Biochemist: The target is the N-terminal domain of a PadR transcription regulator from Leptolinea sp.: MPRHGRGWAMGHDRADASRHSPITGLLLEPALLILINEKPRHGYLLLTEIISLGLSTVHPSVVYRILRDMEMLNWIQSEWEPDETQGPPRRIYRVTELGRQVVNNWVIEFEKIQELLNTLRTKTESTEI

The starting minibinder has 79 residues: SFKEAIDYLAFRFFNQMEYIVEKNGEDALEDLEENFQEFVDKLKKIYENASEDEKKYLEEQFKLMVEDYEDHKEELLSQ

Folding the sequences together gives this model.
Amino acid sequence: MPRHGRGWAMGHDRADASRHSPITGLLLEPALLILINEKPRHGYLLLTEIISLGLSTVHPSVVYRILRDMEMLNWIQSEWEPDETQGPPRRIYRVTELGRQVVNNWVIEFEKIQELLNTLRTKTESTEI
Amino acid sequence: SFKEAIDYLAFRFFNQMEYIVEKNGEDALEDLEENFQEFVDKLKKIYENASEDEKKYLEEQFKLMVEDYEDHKEELLSQ
């Protein structure tokens, strides 16, 4: 099902909202999952914390899309807080056991990425003769 | 800041979309469209009082919001 017939290169891929830095886009999903793994969180708290981490160019709709994708993958689950008779309740996200495993895999991957980044930085220092 | 205020309004709008579909299921279309119109009206009032730089920012964000709204609505109603 093509969601846009005119997607050119990118269409409605939610990762595209992070184009200010390609690395920022790659980190958004693991950052959200890690935050939810620390404790249950509602979506607005996740948005503000992502901005605190320096991922501030992320549109709110991208965050919701990623959370929905992670829920479809069963990495997280959500529930609505009980109706308080005010405006709409807040949606609370919690990590699943599968999601915790995904977080553990990311920790391993971050160690590899850190080593790679150190190596690449060293190569740029060597070329500044 | 103006950007933070617009981000918050957009977040609340998408949160409301999710809730409308949760409550109304396949019958949510009219409520989603009404909720979107209310959001647009709120943004219009903000736009009328905004500085030139703020107007430019809001115009850019609104185009993205319309596209995101249409896609998100379609996704929520298709399942």

Where is the site?

Structural biologist: It spans the target's helical residues G43, Y44, L47 and P60 to R68, strand residues W80 and R91, and loops at H59 and P88 to R90. All structures and outcomes here are computed, not measured. The starting binder has no reliable pose, and each variant is compared with the parent sequence, the best so far.

Biochemist: Suppose E18Q in binder helix 1 and M65W in helix 3 were present. Would it bind more poorly?

Structural biologist: Yes, it is predicted to. Neither version docks convincingly, so contacts cannot explain why.

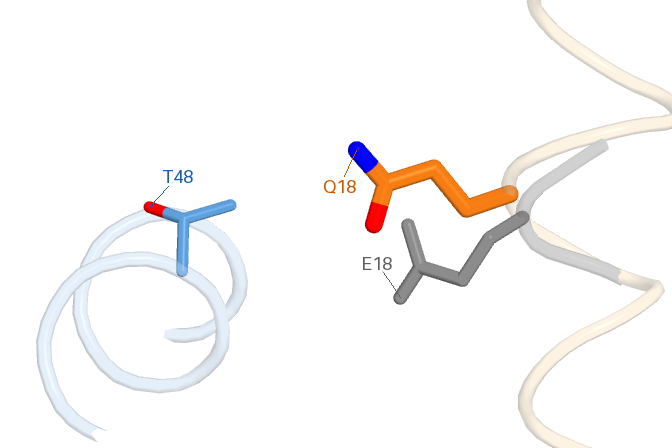
E18Q near target T48, with the old binder laid onto the new pose, the old side chain gray, the new orange and target residues blue. The close-ups each come from a single predicted structure, whose polar contacts are dashed; the text counts only contacts that most of the models share.

Biochemist: Does H72D with E74K, both in helix 3, enhance binding?

Structural biologist: No, predicted binding is essentially unaltered, and the pose stays uncertain.

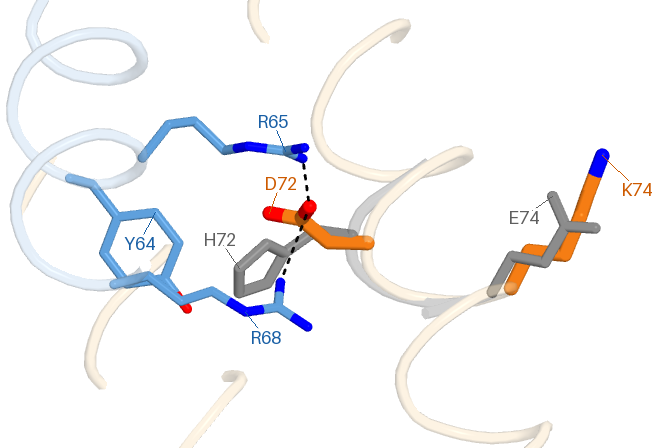
H72D and E74K near target Y64, R65 and R68, with the old binder laid onto the new pose.

Biochemist: How does R12Q in helix 1 with D68I in helix 3 compare?

Structural biologist: It is predicted to far outperform the parent sequence, and replaces it. A pose emerges with binder I68 against target S61, Y64 and R65, while Q12 finds no lasting partner. Isoleucine plausibly suits that tyrosine better than aspartate does, though losing arginine near a basic surface may also help.

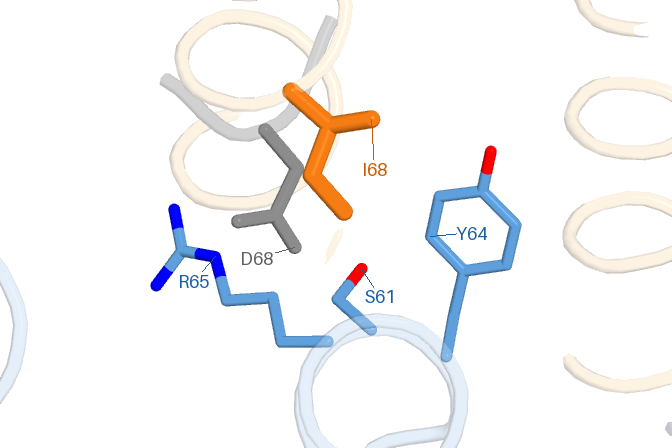
D68I near target S61, Y64 and R65, with the old binder laid onto the new pose.

Biochemist: What is the net effect of N15D with L64D?

Structural biologist: A predicted gain, so both are kept. In helix 1, N15 only grazed target W80, R90 and R91; aspartate rests on W80 and hydrogen-bonds to R91's backbone. In helix 3, leucine lay against target H59 and S61; aspartate hydrogen-bonds to both. These bonds may outweigh losses elsewhere, including binder E75's salt bridge to target R68.

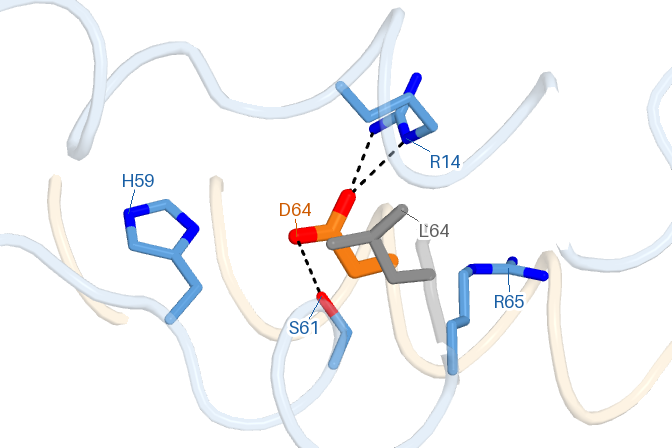
L64D beside target H59, S61 and R65.

Biochemist: Could A10V with F11M, in helix 1, tighten the hold?

Structural biologist: No, the predicted hold stays similar, so neither is kept. Valine meets target P60 as alanine did. Methionine retains phenylalanine's contacts with target G43, Y44 and P60 but loses L47, V63 and Y64. The returning E75 salt bridge may compensate.

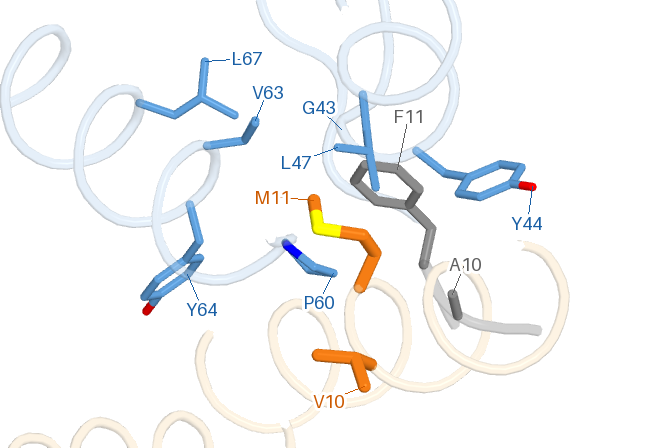
F11M and A10V near target Y44, L47, P60, V63 and Y64.

Biochemist: Suppose we had F11Y and E67Y. Would binding suffer?

Structural biologist: Yes, the prediction is poorer. Tyrosine at 11 hydrogen-bonds to target Y64's backbone but loses L47, and its hydroxyl may suit this nonpolar pocket badly. In helix 3, binder position 67 trades its salt bridge with target R65 for a glancing touch. Either could be responsible.

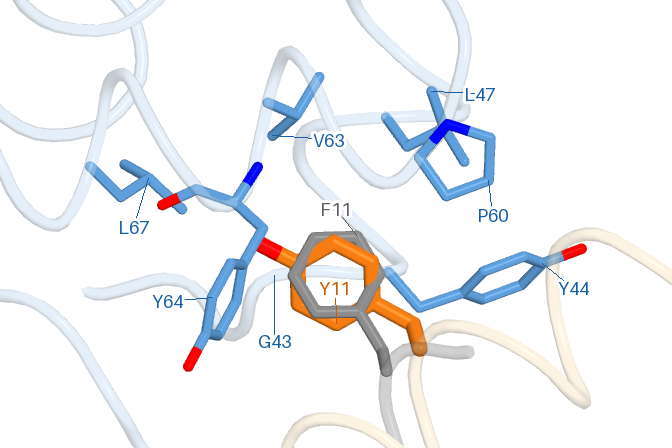
F11Y among target Y44, L47, P60, V63 and Y64.

Biochemist: Does Q12H with E18L enhance binding?

Structural biologist: No, modelled binding is about the same, and the parent sequence stays. Leucine still lies on target W80 and R91 but loses glutamate's R91 salt bridge and Y64 hydrogen bond. Histidine's new contact with target P88 and the regained E75 bridge may offset that.

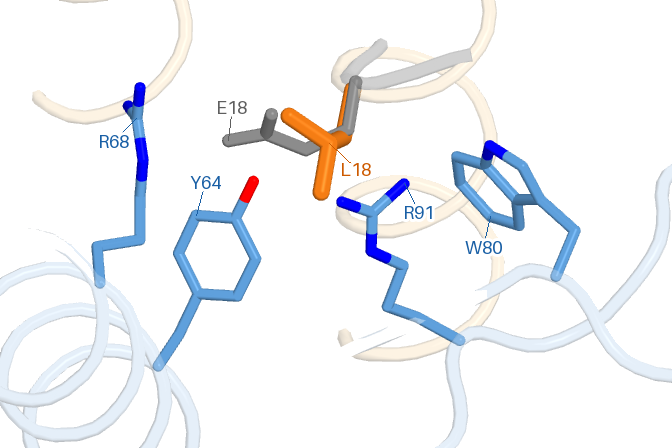
E18L near target Y64, R68, W80 and R91.

Biochemist: How does F14N with Y19K, in helix 1, compare?

Structural biologist: It probably underperforms. Binder F14 covered target P60, S61 and Y64; asparagine reaches only Y64, and binder E18 loses its hydrogen bond there. Lysine keeps tyrosine's contacts with target W80 and P89, so I suspect the missing phenyl ring.

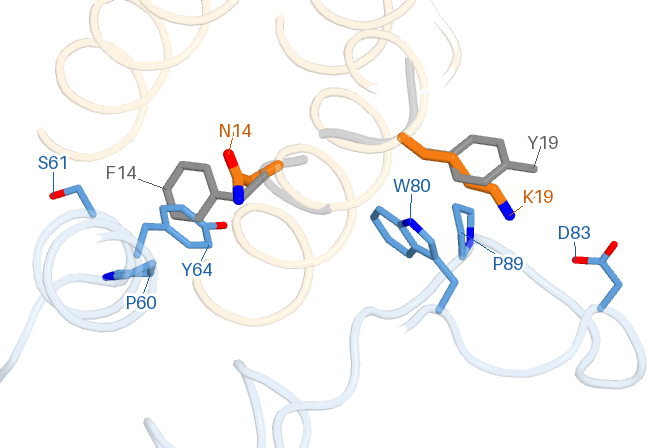
Y19K and F14N near target P60, S61, Y64, W80 and P89.

Biochemist: What is the net effect of D15E with E67R?

Structural biologist: A predicted loss. Glutamate stays on target W80 but misses R91's backbone, perhaps being too long. Arginine at 67 forfeits the salt bridge to target R65 and brings a like charge near it.

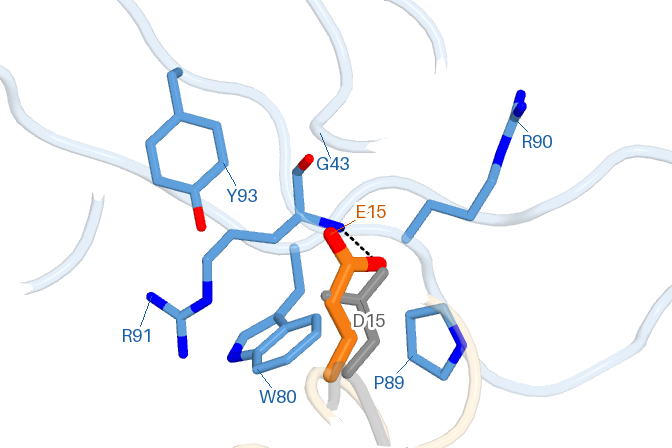
D15E near target W80, R90 and R91.

Biochemist: Could Q16M with E18D, in helix 1, give a tighter hold?

Structural biologist: Yes, a tighter one is predicted, and this becomes the parent sequence. Position 16 shifts from target P88 to P89. The shorter D18 keeps glutamate's contacts with target Y64, W80 and R91 and adds a salt bridge to R68, as does binder E22, while E67's bridge goes. Better charge pairing is plausible, but methionine may share the credit.

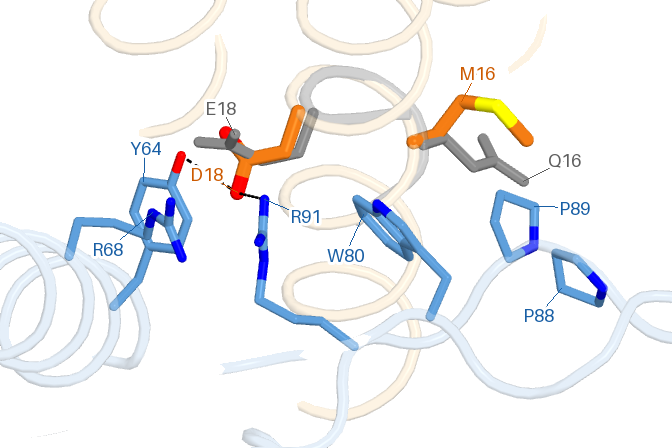
E18D and Q16M near target Y64, R68, W80, P89 and R91.

Biochemist: Suppose F14N came with D71P in helix 3. Would that be a poorer binder?

Structural biologist: Yes, far poorer in the prediction. Asparagine gives up target P60 and S61, despite a backbone hydrogen bond with Y64. Proline removes binder D71's salt bridge to target R65 and may distort the helix.

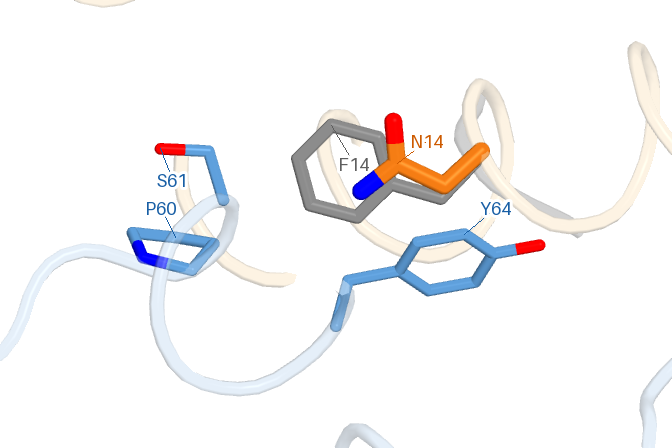
F14N beside target P60, S61 and Y64.

Biochemist: Does F14S with D64L enhance binding?

Structural biologist: No, predicted binding falls sharply. Serine also keeps only target Y64, while leucine touches H59 and S61 without aspartate's hydrogen bond to S61. Binder I68 slips off S61 too, so the cover over this patch seems to thin from both helices.

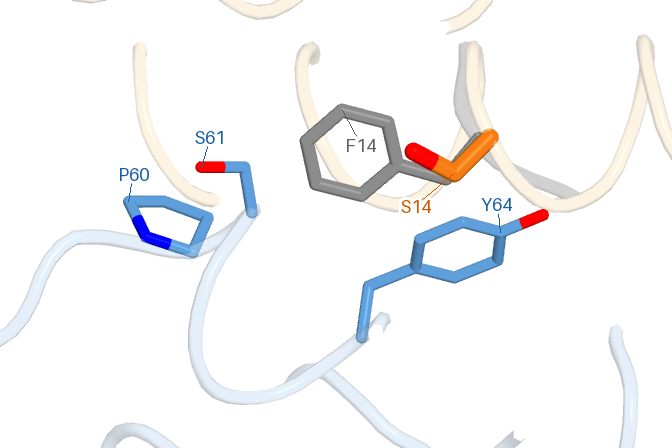
F14S beside target P60, S61 and Y64.

Biochemist: How does D15N with Q61H compare?

Structural biologist: It probably underperforms. Asparagine keeps target W80 but loses R90 and the R91 backbone bond, suggesting that charge matters as well as length. In helix 3, binder position 61 leaves target P60 and merely brushes H59, which may also cost something.

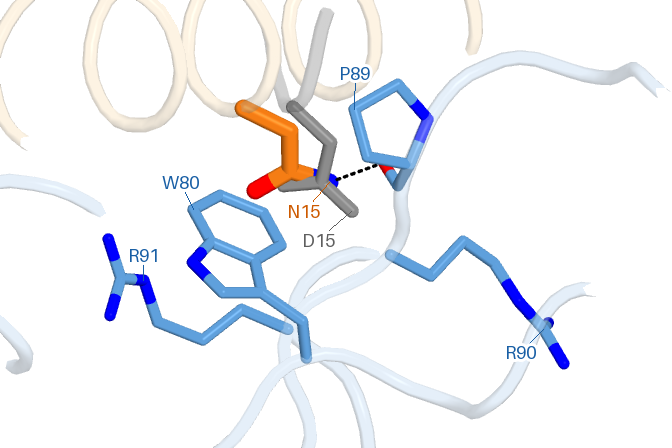
D15N near target W80, R90 and R91.

Biochemist: What is the net effect of D15Y with I68N?

Structural biologist: A computed loss. Tyrosine spreads onto target G43 and Y64 and hydrogen-bonds to Y93, but drops the R91 backbone bond. Asparagine scarcely reaches target Y64, where isoleucine covered it and S61. Binder D18 also loses its bridge to target R68, so the added bulk apparently cannot repay these losses.

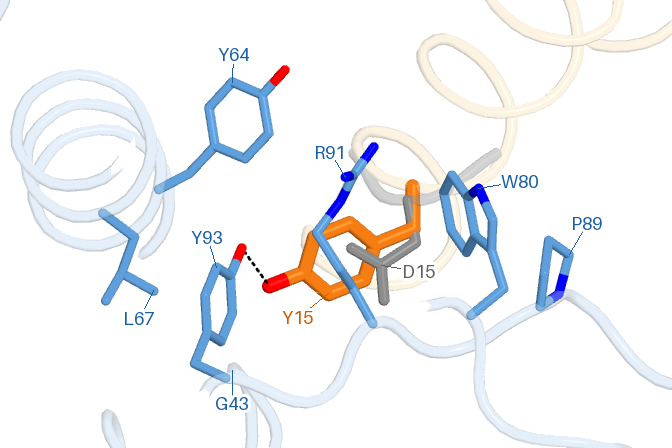
D15Y among target G43, Y64, W80, R91 and Y93.

Biochemist: Could D64E with E67L tighten the hold?

Structural biologist: No, the expected hold is similar, so neither is kept. Glutamate touches target S61 without aspartate's hydrogen bond, which suggests that bond is dispensable. Position 67 only skims target R65 before and after.

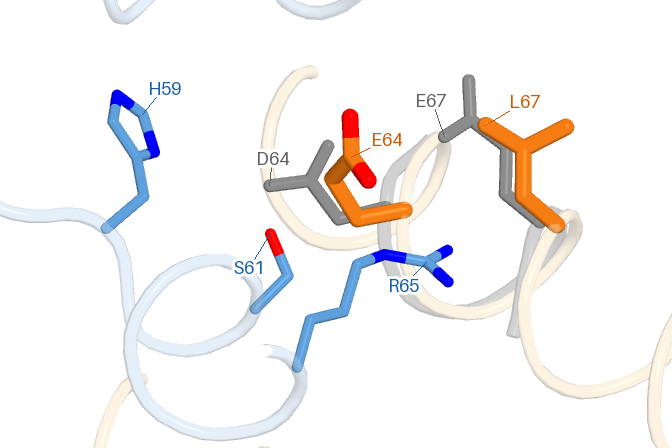
D64E and E67L near target H59, S61 and R65.

Biochemist: Suppose D15M and I68D were present. Would binding be poorer?

Structural biologist: Yes, poorer as modelled. Methionine lies on target Y64, W80 and R91, but its side chain cannot replace the backbone hydrogen bond. Aspartate at 68 hardly meets target Y64 and leaves S61. Both resemble earlier losses, and neither is isolated.

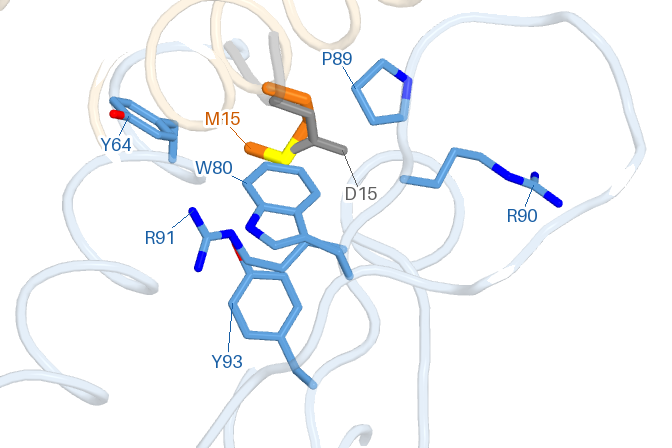
D15M near target Y64, W80, R90 and R91.

Biochemist: Does D18E with E22I, in helix 1, enhance binding?

Structural biologist: No, it reduces predicted binding. Glutamate at 18 keeps the hydrogen bond to target Y64 but loses the salt bridges to R68 and R91. Isoleucine loses binder E22's bridges to those arginines and its hydrogen bond to W80. Leaving this basic patch unpaired is the likely cost.

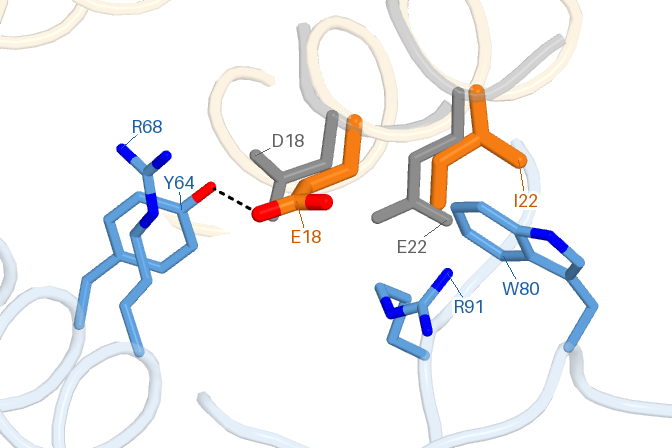
D18E and E22I near target Y64, R68, W80 and R91.

Biochemist: Which design is best overall?

Structural biologist: The one carrying R12Q, N15D, Q16M, E18D, L64D and D68I, predicted to bind far better than the start, with a confident interface: SFKEAIDYLAFQFFDMMDYIVEKNGEDALEDLEENFQEFVDKLKKIYENASEDEKKYLEEQFKDMVEIYEDHKEELLSQ

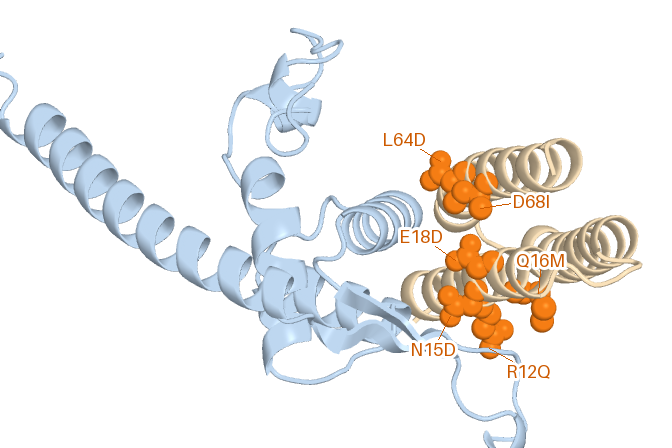
The final complex, with the target pale blue, the binder pale orange and side chains that differ from the start as orange spheres.

Biochemist: What does this target want from a binder?

Structural biologist: The predictions favor a nonpolar core flanked by acids, though the substitutions came in pairs, so individual roles are inferred. Binder F11 fills the pocket around target Y44, L47 and V63, where methionine also seems tolerated. F14 and I68 cover target S61 and Y64, with F14 reaching P60, while M16 and Y19 meet target P89.

Among the acids, the predictions favor aspartate at binder 15 for target R91's backbone, and D18 with E22 for target R68 and R91. Binder 64 accepts either acid beside target S61, and D71 pairs with target R65. They disfavor small polar residues at binder 14 or 68, replacing D15, proline at 71, and leaving the target's R68 and R91 without acidic partners.